A tryptophan, set among three prolines, marked a loop near the start of the target, the crossover junction endodeoxyribonuclease RusA from Pseudomonas sp. RIT 411. The binder was an antibody Fv. Every structure and binding outcome described here was computed, not measured.

Target: MTEILLPWPPSNNTYYRRVGAKTLISEKGRQYTRVVTQLCVVAKLARRDGRLQVVITACPPDRRQRDLDNMLKGLLDALTHGGAWIDDSQIDDLRIVRGPVTAGGTVSIQIEEISA

Starting binder: VH: EVQLQESGPGLVKPSQSLSLTCTVTGYSITSGYSWNWLRQLPGNKLEWMGYINYEGDTSYNPSLKRRISITRDTSKNQFFLQLNSVTTEDTATYYCARMGEPPFQEMDYWGQGTSVTVSS VL: DIQMTQTTSSLSASLGDRVTISCRASQDIKLKLNWYQQKPDGTVKLLIYYTIVLESGVPSRFSGSGSGTDYSLTISNLDQDDIATYFCQQVYSRTLTFGGGTKLEIK

In silico complex, binder last:
Amino acid sequence: MTEILLPWPPSNNTYYRRVGAKTLISEKGRQYTRVVTQLCVVAKLARRDGRLQVVITACPPDRRQRDLDNMLKGLLDALTHGGAWIDDSQIDDLRIVRGPVTAGGTVSIQIEEISA
Amino acid sequence: EVQLQESGPGLVKPSQSLSLTCTVTGYSITSGYSWNWLRQLPGNKLEWMGYINYEGDTSYNPSLKRRISITRDTSKNQFFLQLNSVTTEDTATYYCARMGEPPFQEMDYWGQGTSVTVSS
Amino acid sequence: DIQMTQTTSSLSASLGDRVTISCRASQDIKLKLNWYQQKPDGTVKLLIYYTIVLESGVPSRFSGSGSGTDYSLTISNLDQDDIATYFCQQVYSRTLTFGGGTKLEIK
Repeated sequence: MTEILLPWPPSNNTYYRRVGAKTLISEKGRQYTRVVTQLCVVAKLARRDGRLQVVITACPPDRRQRDLDNMLKGLLDALTHGGAWIDDSQIDDLRIVRGPVTAGGTVSIQIEEISA
Repeated sequence: EVQLQESGPGLVKPSQSLSLTCTVTGYSITSGYSWNWLRQLPGNKLEWMGYINYEGDTSYNPSLKRRISITRDTSKNQFFLQLNSVTTEDTATYYCARMGEPPFQEMDYWGQGTSVTVSS
Repeated sequence: DIQMTQTTSSLSASLGDRVTISCRASQDIKLKLNWYQQKPDGTVKLLIYYTIVLESGVPSRFSGSGSGTDYSLTISNLDQDDIATYFCQQVYSRTLTFGGGTKLEIK
């Protein structure tokens, strides 16, 4: 089982920007992706080709109400780019859980291969 | 390239006010970031003093709150430090720096620093 | 206020060495730690943010590590240009605080 601690991601609306009919990664999204990529390298993550269970514990920065899924697309895209897996289609079991309020916010990602 | 440069008097008498200017080139202070003042006291003690962000909101170190004011002139792309009622303990090298947004708050560009002595 | 402690105030090492500079926070800062280099002329440069992320243009021989209250900056293959004082900074609380600095000298 692999666990990695990440900074609180930008919301999906902040991670991406609209340019005409296109959706592009924003500067905030690119910075977050660079951070996640370096964190994956330091954690020595090896891309696995098997089926994965991924548990995300989201510890928000304050008590404001937030939908847990508002950060998922950007977060999973950054992890894919960072080499946590080859493709997020490998994820057969995805759970996101709200954790305790933590100053500045944090996200914990637990990755485990599903035994054949 | 973003550059910050401090300017102001190098000598201030006790009980007077210290006023410094940070001139920013290569980025508009209203376009993003927080614009910070810091000082380095004797013994390598770096102290964050406060900032004014791109929207004009301020945040101050509680240890200085009654004495500090940070303002800006957006037409000149400058921001200012005023520290009131100075004592010899305010003798330091003063820096201005640009700071990124949470969660990283990295200070990626610093001025060269300006030495200020508080002496009778 | 969160106190940041760099127990070693001065370090002496040889060219090509590997050194580690420690930084301890008075409480868990959740990886919200940045490292700065101050050259002898007083100029300050960001090295690392969020514990491990190298700023653009910083050589890969610099690396950061740590968690909770204990953090480190490692400099490999020491170079003459690494003569400087190194500061950690927490950005977990609203009042930003720095460590006392570690001066690195090349003998």

Heavy- and light-chain residues carry the prefixes H: and L:, numbered sequentially along each chain, and unprefixed residues belong to the target. Each design was made from, and compared with, the best so far, called the template.

The first design combined H:Pro103Leu in CDR-H3 with L:Tyr50His in CDR-L2. The proline had grazed Pro7, Trp8 and Gly104, and the tyrosine had rested against Pro7. Incorporating both was predicted to reduce affinity sharply. No reliable pose emerged, so neither change could be singled out.

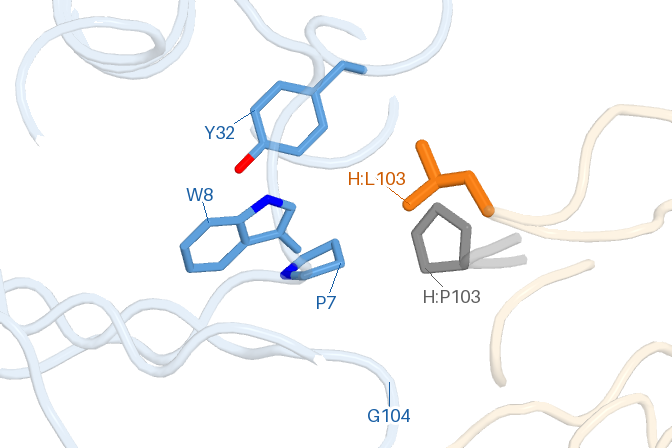
H:Pro103Leu near Pro7, Trp8, Tyr32 and Gly104, with the old side chain gray, the new one orange and target residues blue. Here and below, any dashes link polar atoms that lie close in one sampled model; the text goes by what most predictions agree on, which may be fewer bonds.

Next came H:Gly32Asp and L:Lys30Leu. The glycine had made no lasting contact, while the lysine had leaned on Thr102. I'd call the pair a predicted winner, and it became the template. The aspartate formed a salt bridge with Lys28, and the leucine brushed Leu5 and Thr102. Elsewhere, H:Pro103 settled onto Pro7 and L:Tyr49 hydrogen-bonded to Gln31, though L:Leu54 lost its backbone bond to Gln38. Either the charge pairing or the greasier side chain near Leu5 could have helped.

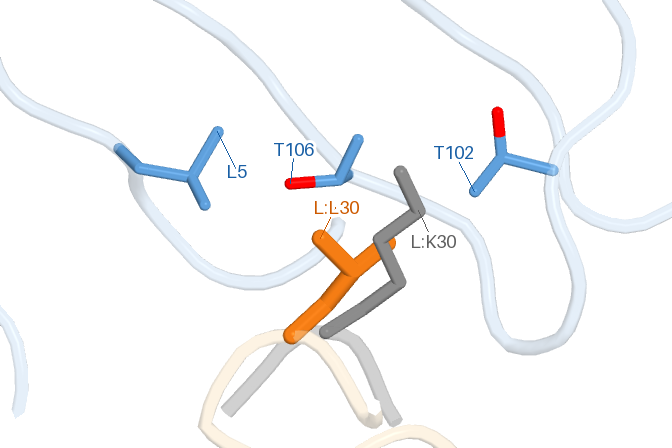
L:Lys30Leu beside Leu5, Thr102 and Thr106.

H:Glu101Gly was tried with L:Tyr50Leu. The glutamate, originally salt-bridged to Lys28, now only skimmed it, whereas the tyrosine lay against Pro7 and Leu39. The predicted result: a far worse binder. Again no dependable pose was found. Both such designs had lost L:Tyr50, which cast suspicion on that position, although glycine could also have loosened CDR-H3.

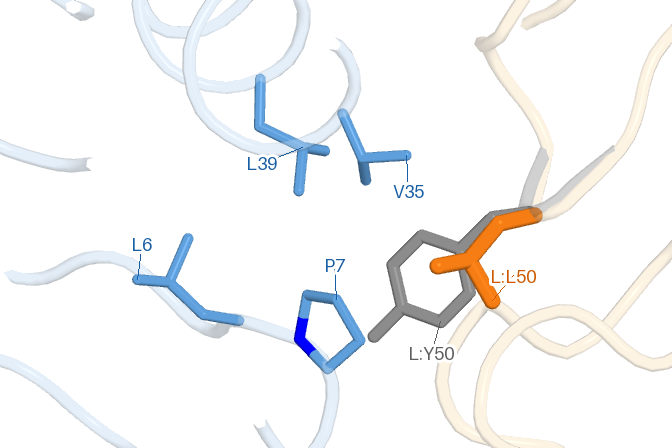
L:Tyr50Leu laid onto the template's pose, with Leu6, Pro7, Val35 and Leu39.

L:Leu30Ile altered a residue in light contact with Leu5 and Thr102. Carrying it, the binder formed a modelled interaction that roughly matched the template's, so leucine stayed. Isoleucine grazed the same residues plus Thr106, suggesting that side-chain shape mattered little at this edge.

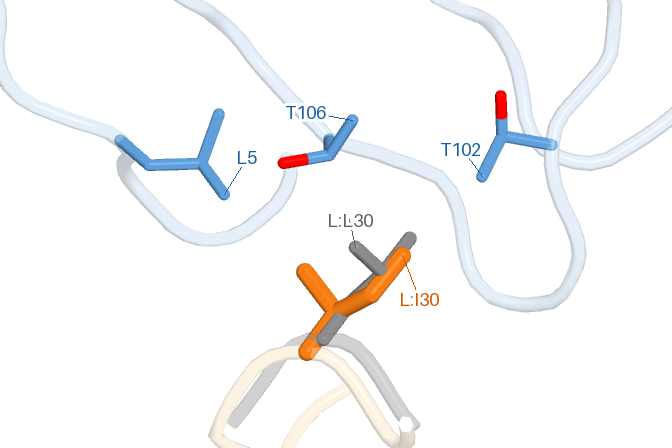
L:Leu30Ile next to Leu5, Thr102 and Thr106.

Another design paired H:Phe104Leu with L:Val53Ile. The phenylalanine had spanned Pro7, Gln31 and Val35, and the valine had touched Val35 and Gln38. The computed effect on the binder's hold: much looser. Isoleucine kept the valine's contacts, but leucine reached only Gln31, and L:Tyr49 lost its hydrogen bond there. The likelier cause was the missing ring, which had linked the target's proline-rich loop to its helix.

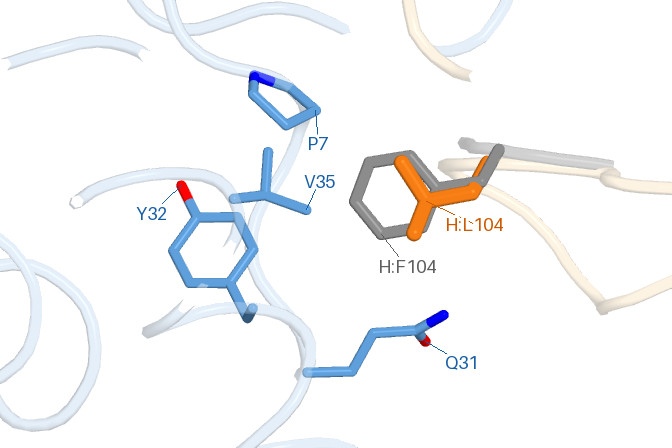
H:Phe104Leu among Pro7, Gln31, Tyr32 and Val35.

H:Glu106Phe and L:Lys32Asn followed. The glutamate had hydrogen-bonded to Gln31, while the lysine had lain along Gly104 and bonded to the Gly105 backbone. In comparison to the template, this binder showed a predicted loss of affinity. The new phenylalanine hardly met Gln31, and the asparagine, probably too short, held no steady contact. H:Pro103 gained Trp8, but H:Phe104 traded Pro7 and Val35 for Pro10 and Lys28, and L:Tyr49 lost its Gln31 bond. Removing either polar anchor might have let the interface slip.

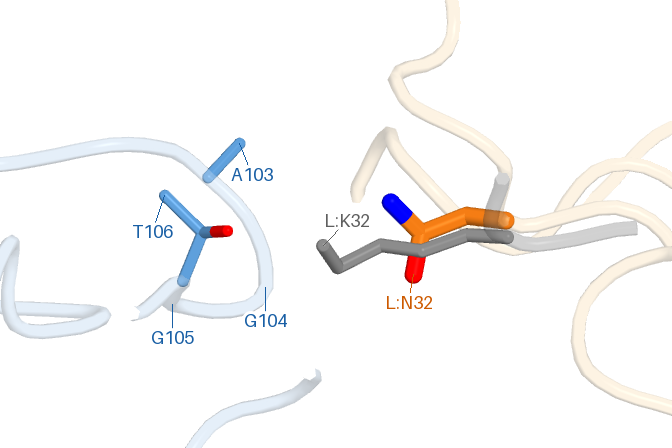
L:Lys32Asn alongside Ala103, Gly104, Gly105 and Thr106.

L:Tyr50Val, on its own, replaced the ring resting on Pro7 and Leu39. Incorporating it was predicted to reduce affinity. Valine sat against Val35 and the pose shifted: H:Tyr54 and H:Glu55 engaged Arg64, while H:Pro103 and H:Phe104 left Pro7 and H:Asp32 parted from Lys28. The large ring apparently helped seat the whole binder, consistent with the earlier histidine and leucine designs.

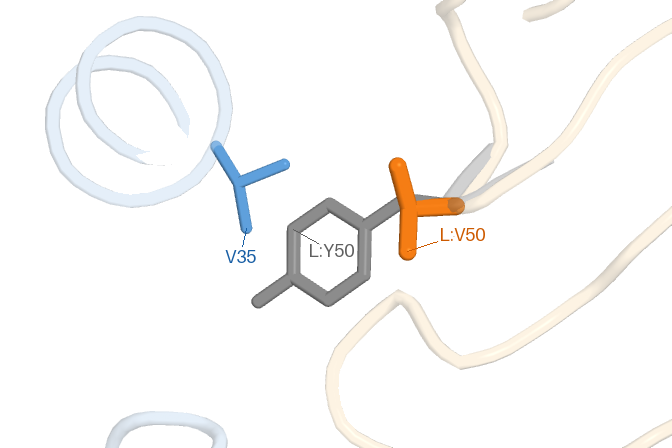
L:Tyr50Val near Val35, with the template laid onto the new pose.

H:Phe104Tyr came with L:Val53Asn, replacing the ring on Pro7, Gln31 and Val35 and the valine on Val35 and Gln38. I'd call this combination a predicted loser. Tyrosine preserved all the ring's contacts, but asparagine let go of Gln38, and the bond from L:Tyr49 to Gln31 disappeared. That pointed tentatively to the asparagine.

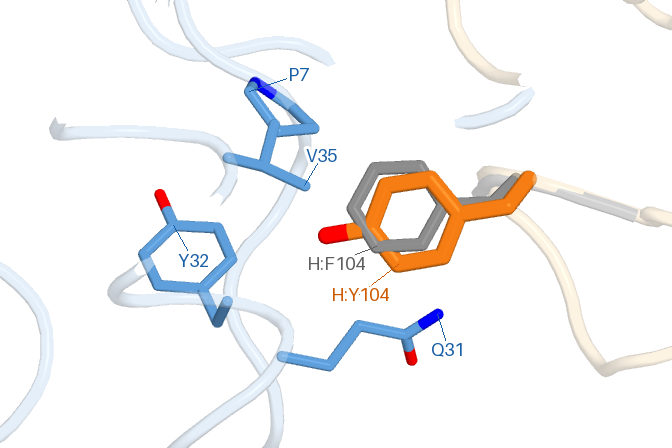
H:Phe104Tyr with Pro7, Gln31, Tyr32 and Val35.

L:Ile52Val trimmed a side chain nestled against Gln38, Leu39 and Val42. The prediction: a better binder, which became the template. Valine kept all three neighbours, and L:Tyr49 lost its Gln31 bond, so the contacts did not explain the gain. Perhaps the smaller residue fitted the helix more comfortably.

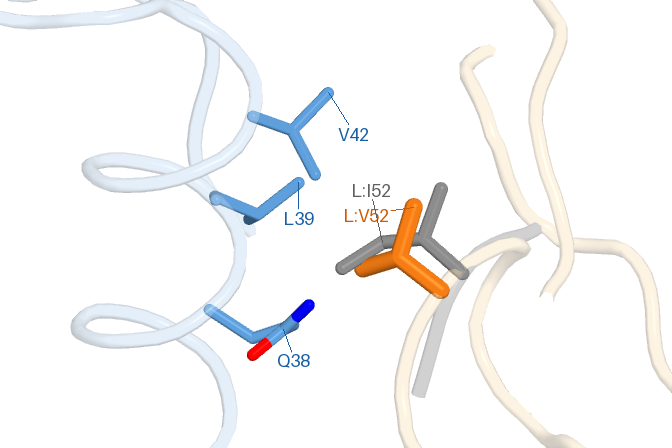
L:Ile52Val against Gln38, Leu39 and Val42.

L:Glu55Gln removed a charge from a residue with no stable target contact. Carrying it, the binder was predicted to bind about as well as the template, which was retained. Glutamine likewise stayed clear of the target, probably explaining the indifference, although L:Val52 gained a backbone hydrogen bond to Gln38.

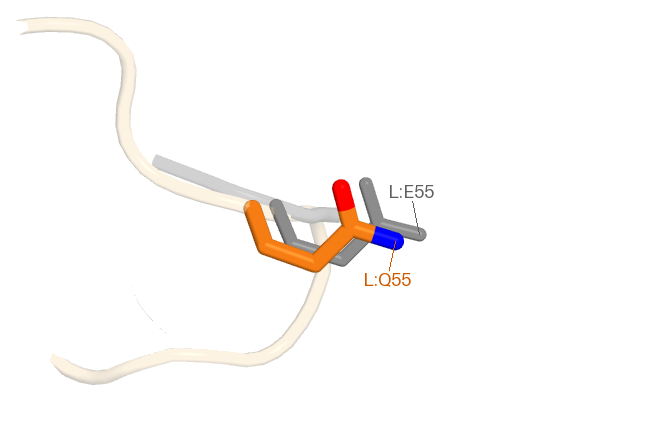
L:Glu55Gln, with no target residue close enough to draw.

H:Phe104Tyr then returned alone, at the ring touching Pro7, Gln31 and Val35. The binder's modelled hold was neither tighter nor looser, and phenylalanine stayed. Tyrosine made the same contacts, so its hydroxyl seemed harmless. This strengthened the case against L:Val53Asn in the earlier pair.

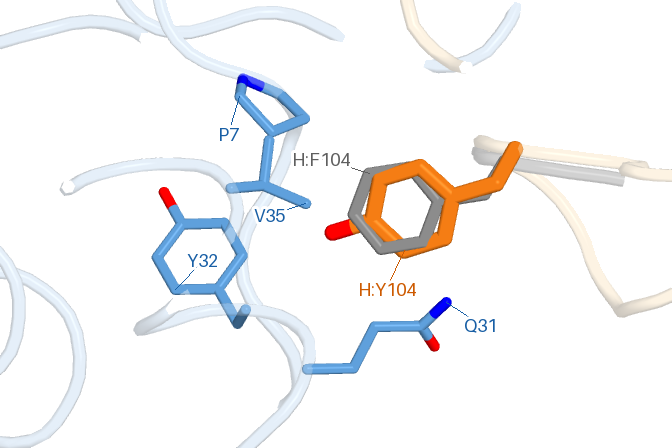
H:Phe104Tyr amid Pro7, Gln31, Tyr32 and Val35.

L:Leu31Asn changed a residue that just brushed Leu5 and Leu39. Relative to the template, the binder showed a computed loss of affinity. Asparagine made no lasting contact, and neighbouring L:Lys32 lost a hydrogen bond to the Ala103 backbone. An amide presumably suited those two leucines poorly; even a light hydrophobic contact can matter.

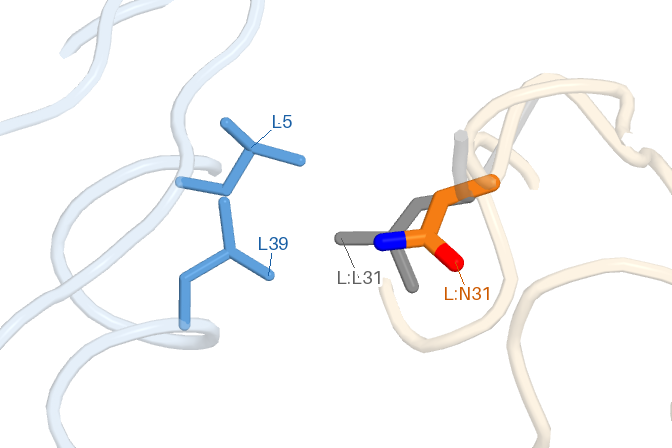
L:Leu31Asn near Leu5 and Leu39.

H:Pro103Asn was joined by the framework change L:Tyr49Phe. The proline had rested on Pro7, and the tyrosine on Gln31 and Val35. Incorporating them was predicted to lower affinity. Asparagine kept Pro7, reached Trp8 and bonded to its backbone, but phenylalanine retained only Val35, and L:Lys32 lost its Ala103 bond. The new bond may not have repaid those losses, or the loss of proline's rigidity.

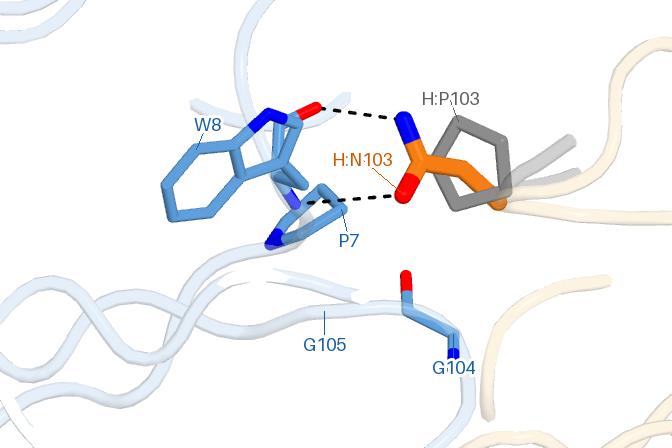
H:Pro103Asn by Pro7, Trp8, Gly104 and Gly105.

H:Pro103Arg and L:Val53Thr replaced the proline on Pro7 and the valine on Val35 and Gln38. I'd call these a predicted winner, and they were carried into the template. Arginine stretched across Pro7, Trp8, Pro10 and Tyr32, hydrogen-bonding to the backbone of Trp8 and Pro9. Threonine sat against Arg34 and Val35. H:Phe104 gained Tyr32 and L:Tyr49 regained its Gln31 bond, though L:Lys32 lost its bond to Ala103. Proline-rich loops have few backbone donors but still offer carbonyls, which plausibly suited arginine, though threonine may also have contributed.

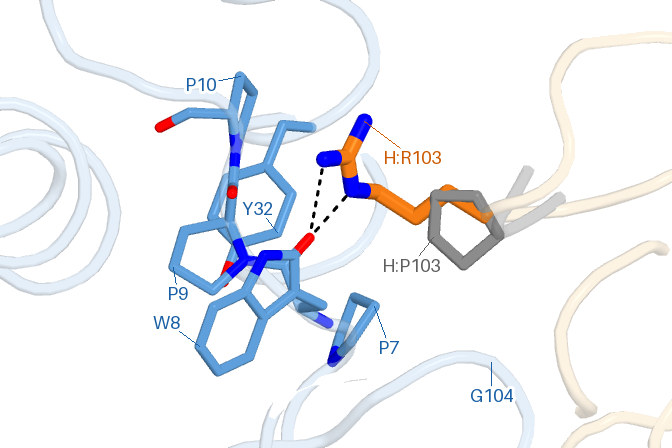
H:Pro103Arg with Pro7, Trp8, Pro9, Pro10, Tyr32 and Gly104.

L:Tyr49Ile replaced a residue that now hydrogen-bonded to Gln31 and Arg34 and pressed on Gln31 and Val35. The prediction: essentially no change in binding, so tyrosine remained. Isoleucine kept the packing without the bonds, and L:Tyr50 picked up Leu6. Those hydrogen bonds therefore looked dispensable.

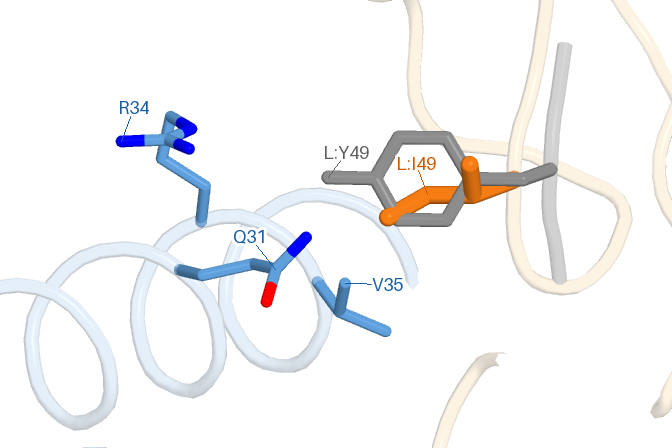
L:Tyr49Ile facing Gln31, Arg34 and Val35.

H:Arg103Leu replaced the arginine that covered Pro7, Trp8, Pro10 and Tyr32 and bonded to the loop's backbone. Carrying it, the binder formed a far weaker modelled interaction than the template. Leucine touched only Pro10, and L:Tyr49 lost its Gln31 bond; a restored salt bridge between H:Asp32 and Lys28 did not compensate. This single change showed how much depended on arginine, probably through its reach and hydrogen-bond donors.

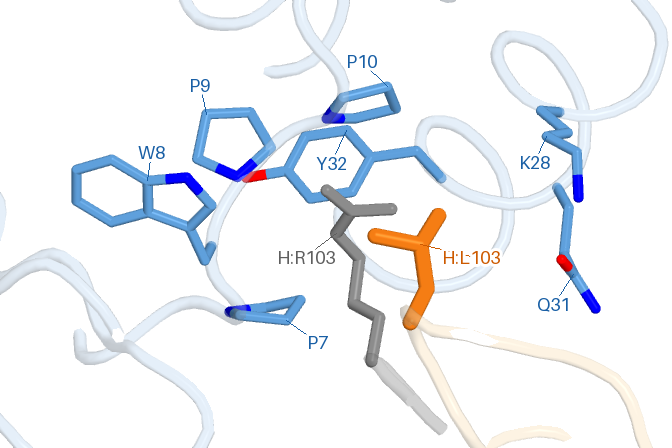
H:Arg103Leu near Pro7, Trp8, Pro9, Pro10, Lys28, Gln31 and Tyr32.

The best design overall carried H:Gly32Asp, H:Pro103Arg, L:Lys30Leu, L:Ile52Val and L:Val53Thr. It was predicted to bind far better than the starting antibody, with a confidently modelled interface.

Final binder: VH: EVQLQESGPGLVKPSQSLSLTCTVTGYSITSDYSWNWLRQLPGNKLEWMGYINYEGDTSYNPSLKRRISITRDTSKNQFFLQLNSVTTEDTATYYCARMGEPRFQEMDYWGQGTSVTVSS VL: DIQMTQTTSSLSASLGDRVTISCRASQDILLKLNWYQQKPDGTVKLLIYYTVTLESGVPSRFSGSGSGTDYSLTISNLDQDDIATYFCQQVYSRTLTFGGGTKLEIK

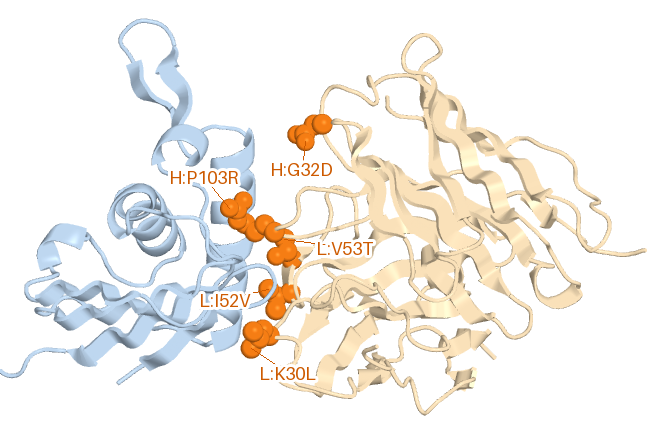
The final complex, with the target pale blue, the binder pale orange and side chains that differ from the start as orange spheres.

Above all, the predictions favored arginine at H:103, bonding to the Trp8 and Pro9 backbone, and aromatic rings around Pro7 and Val35: tyrosine at L:50, and phenylalanine or tyrosine at H:104. Along the helix they favored compact branched residues, valine at L:52 and, less certainly, threonine at L:53. Near Leu5 they preferred leucine at L:31 and accepted leucine or isoleucine at L:30.

The polar anchors H:Glu106, for Gln31, and L:Lys32, for the Gly105 backbone, seemed worth keeping, though they were only changed together. The case for H:Asp32 was weaker, since its salt bridge was absent from the final interface, and L:49 and L:55 tolerated the single changes tried. The predictions argued against leucine at H:103, valine at L:50 and asparagine at L:31 and, on evidence from paired changes, against other smaller residues at L:50, leucine at H:104 and asparagine at L:53.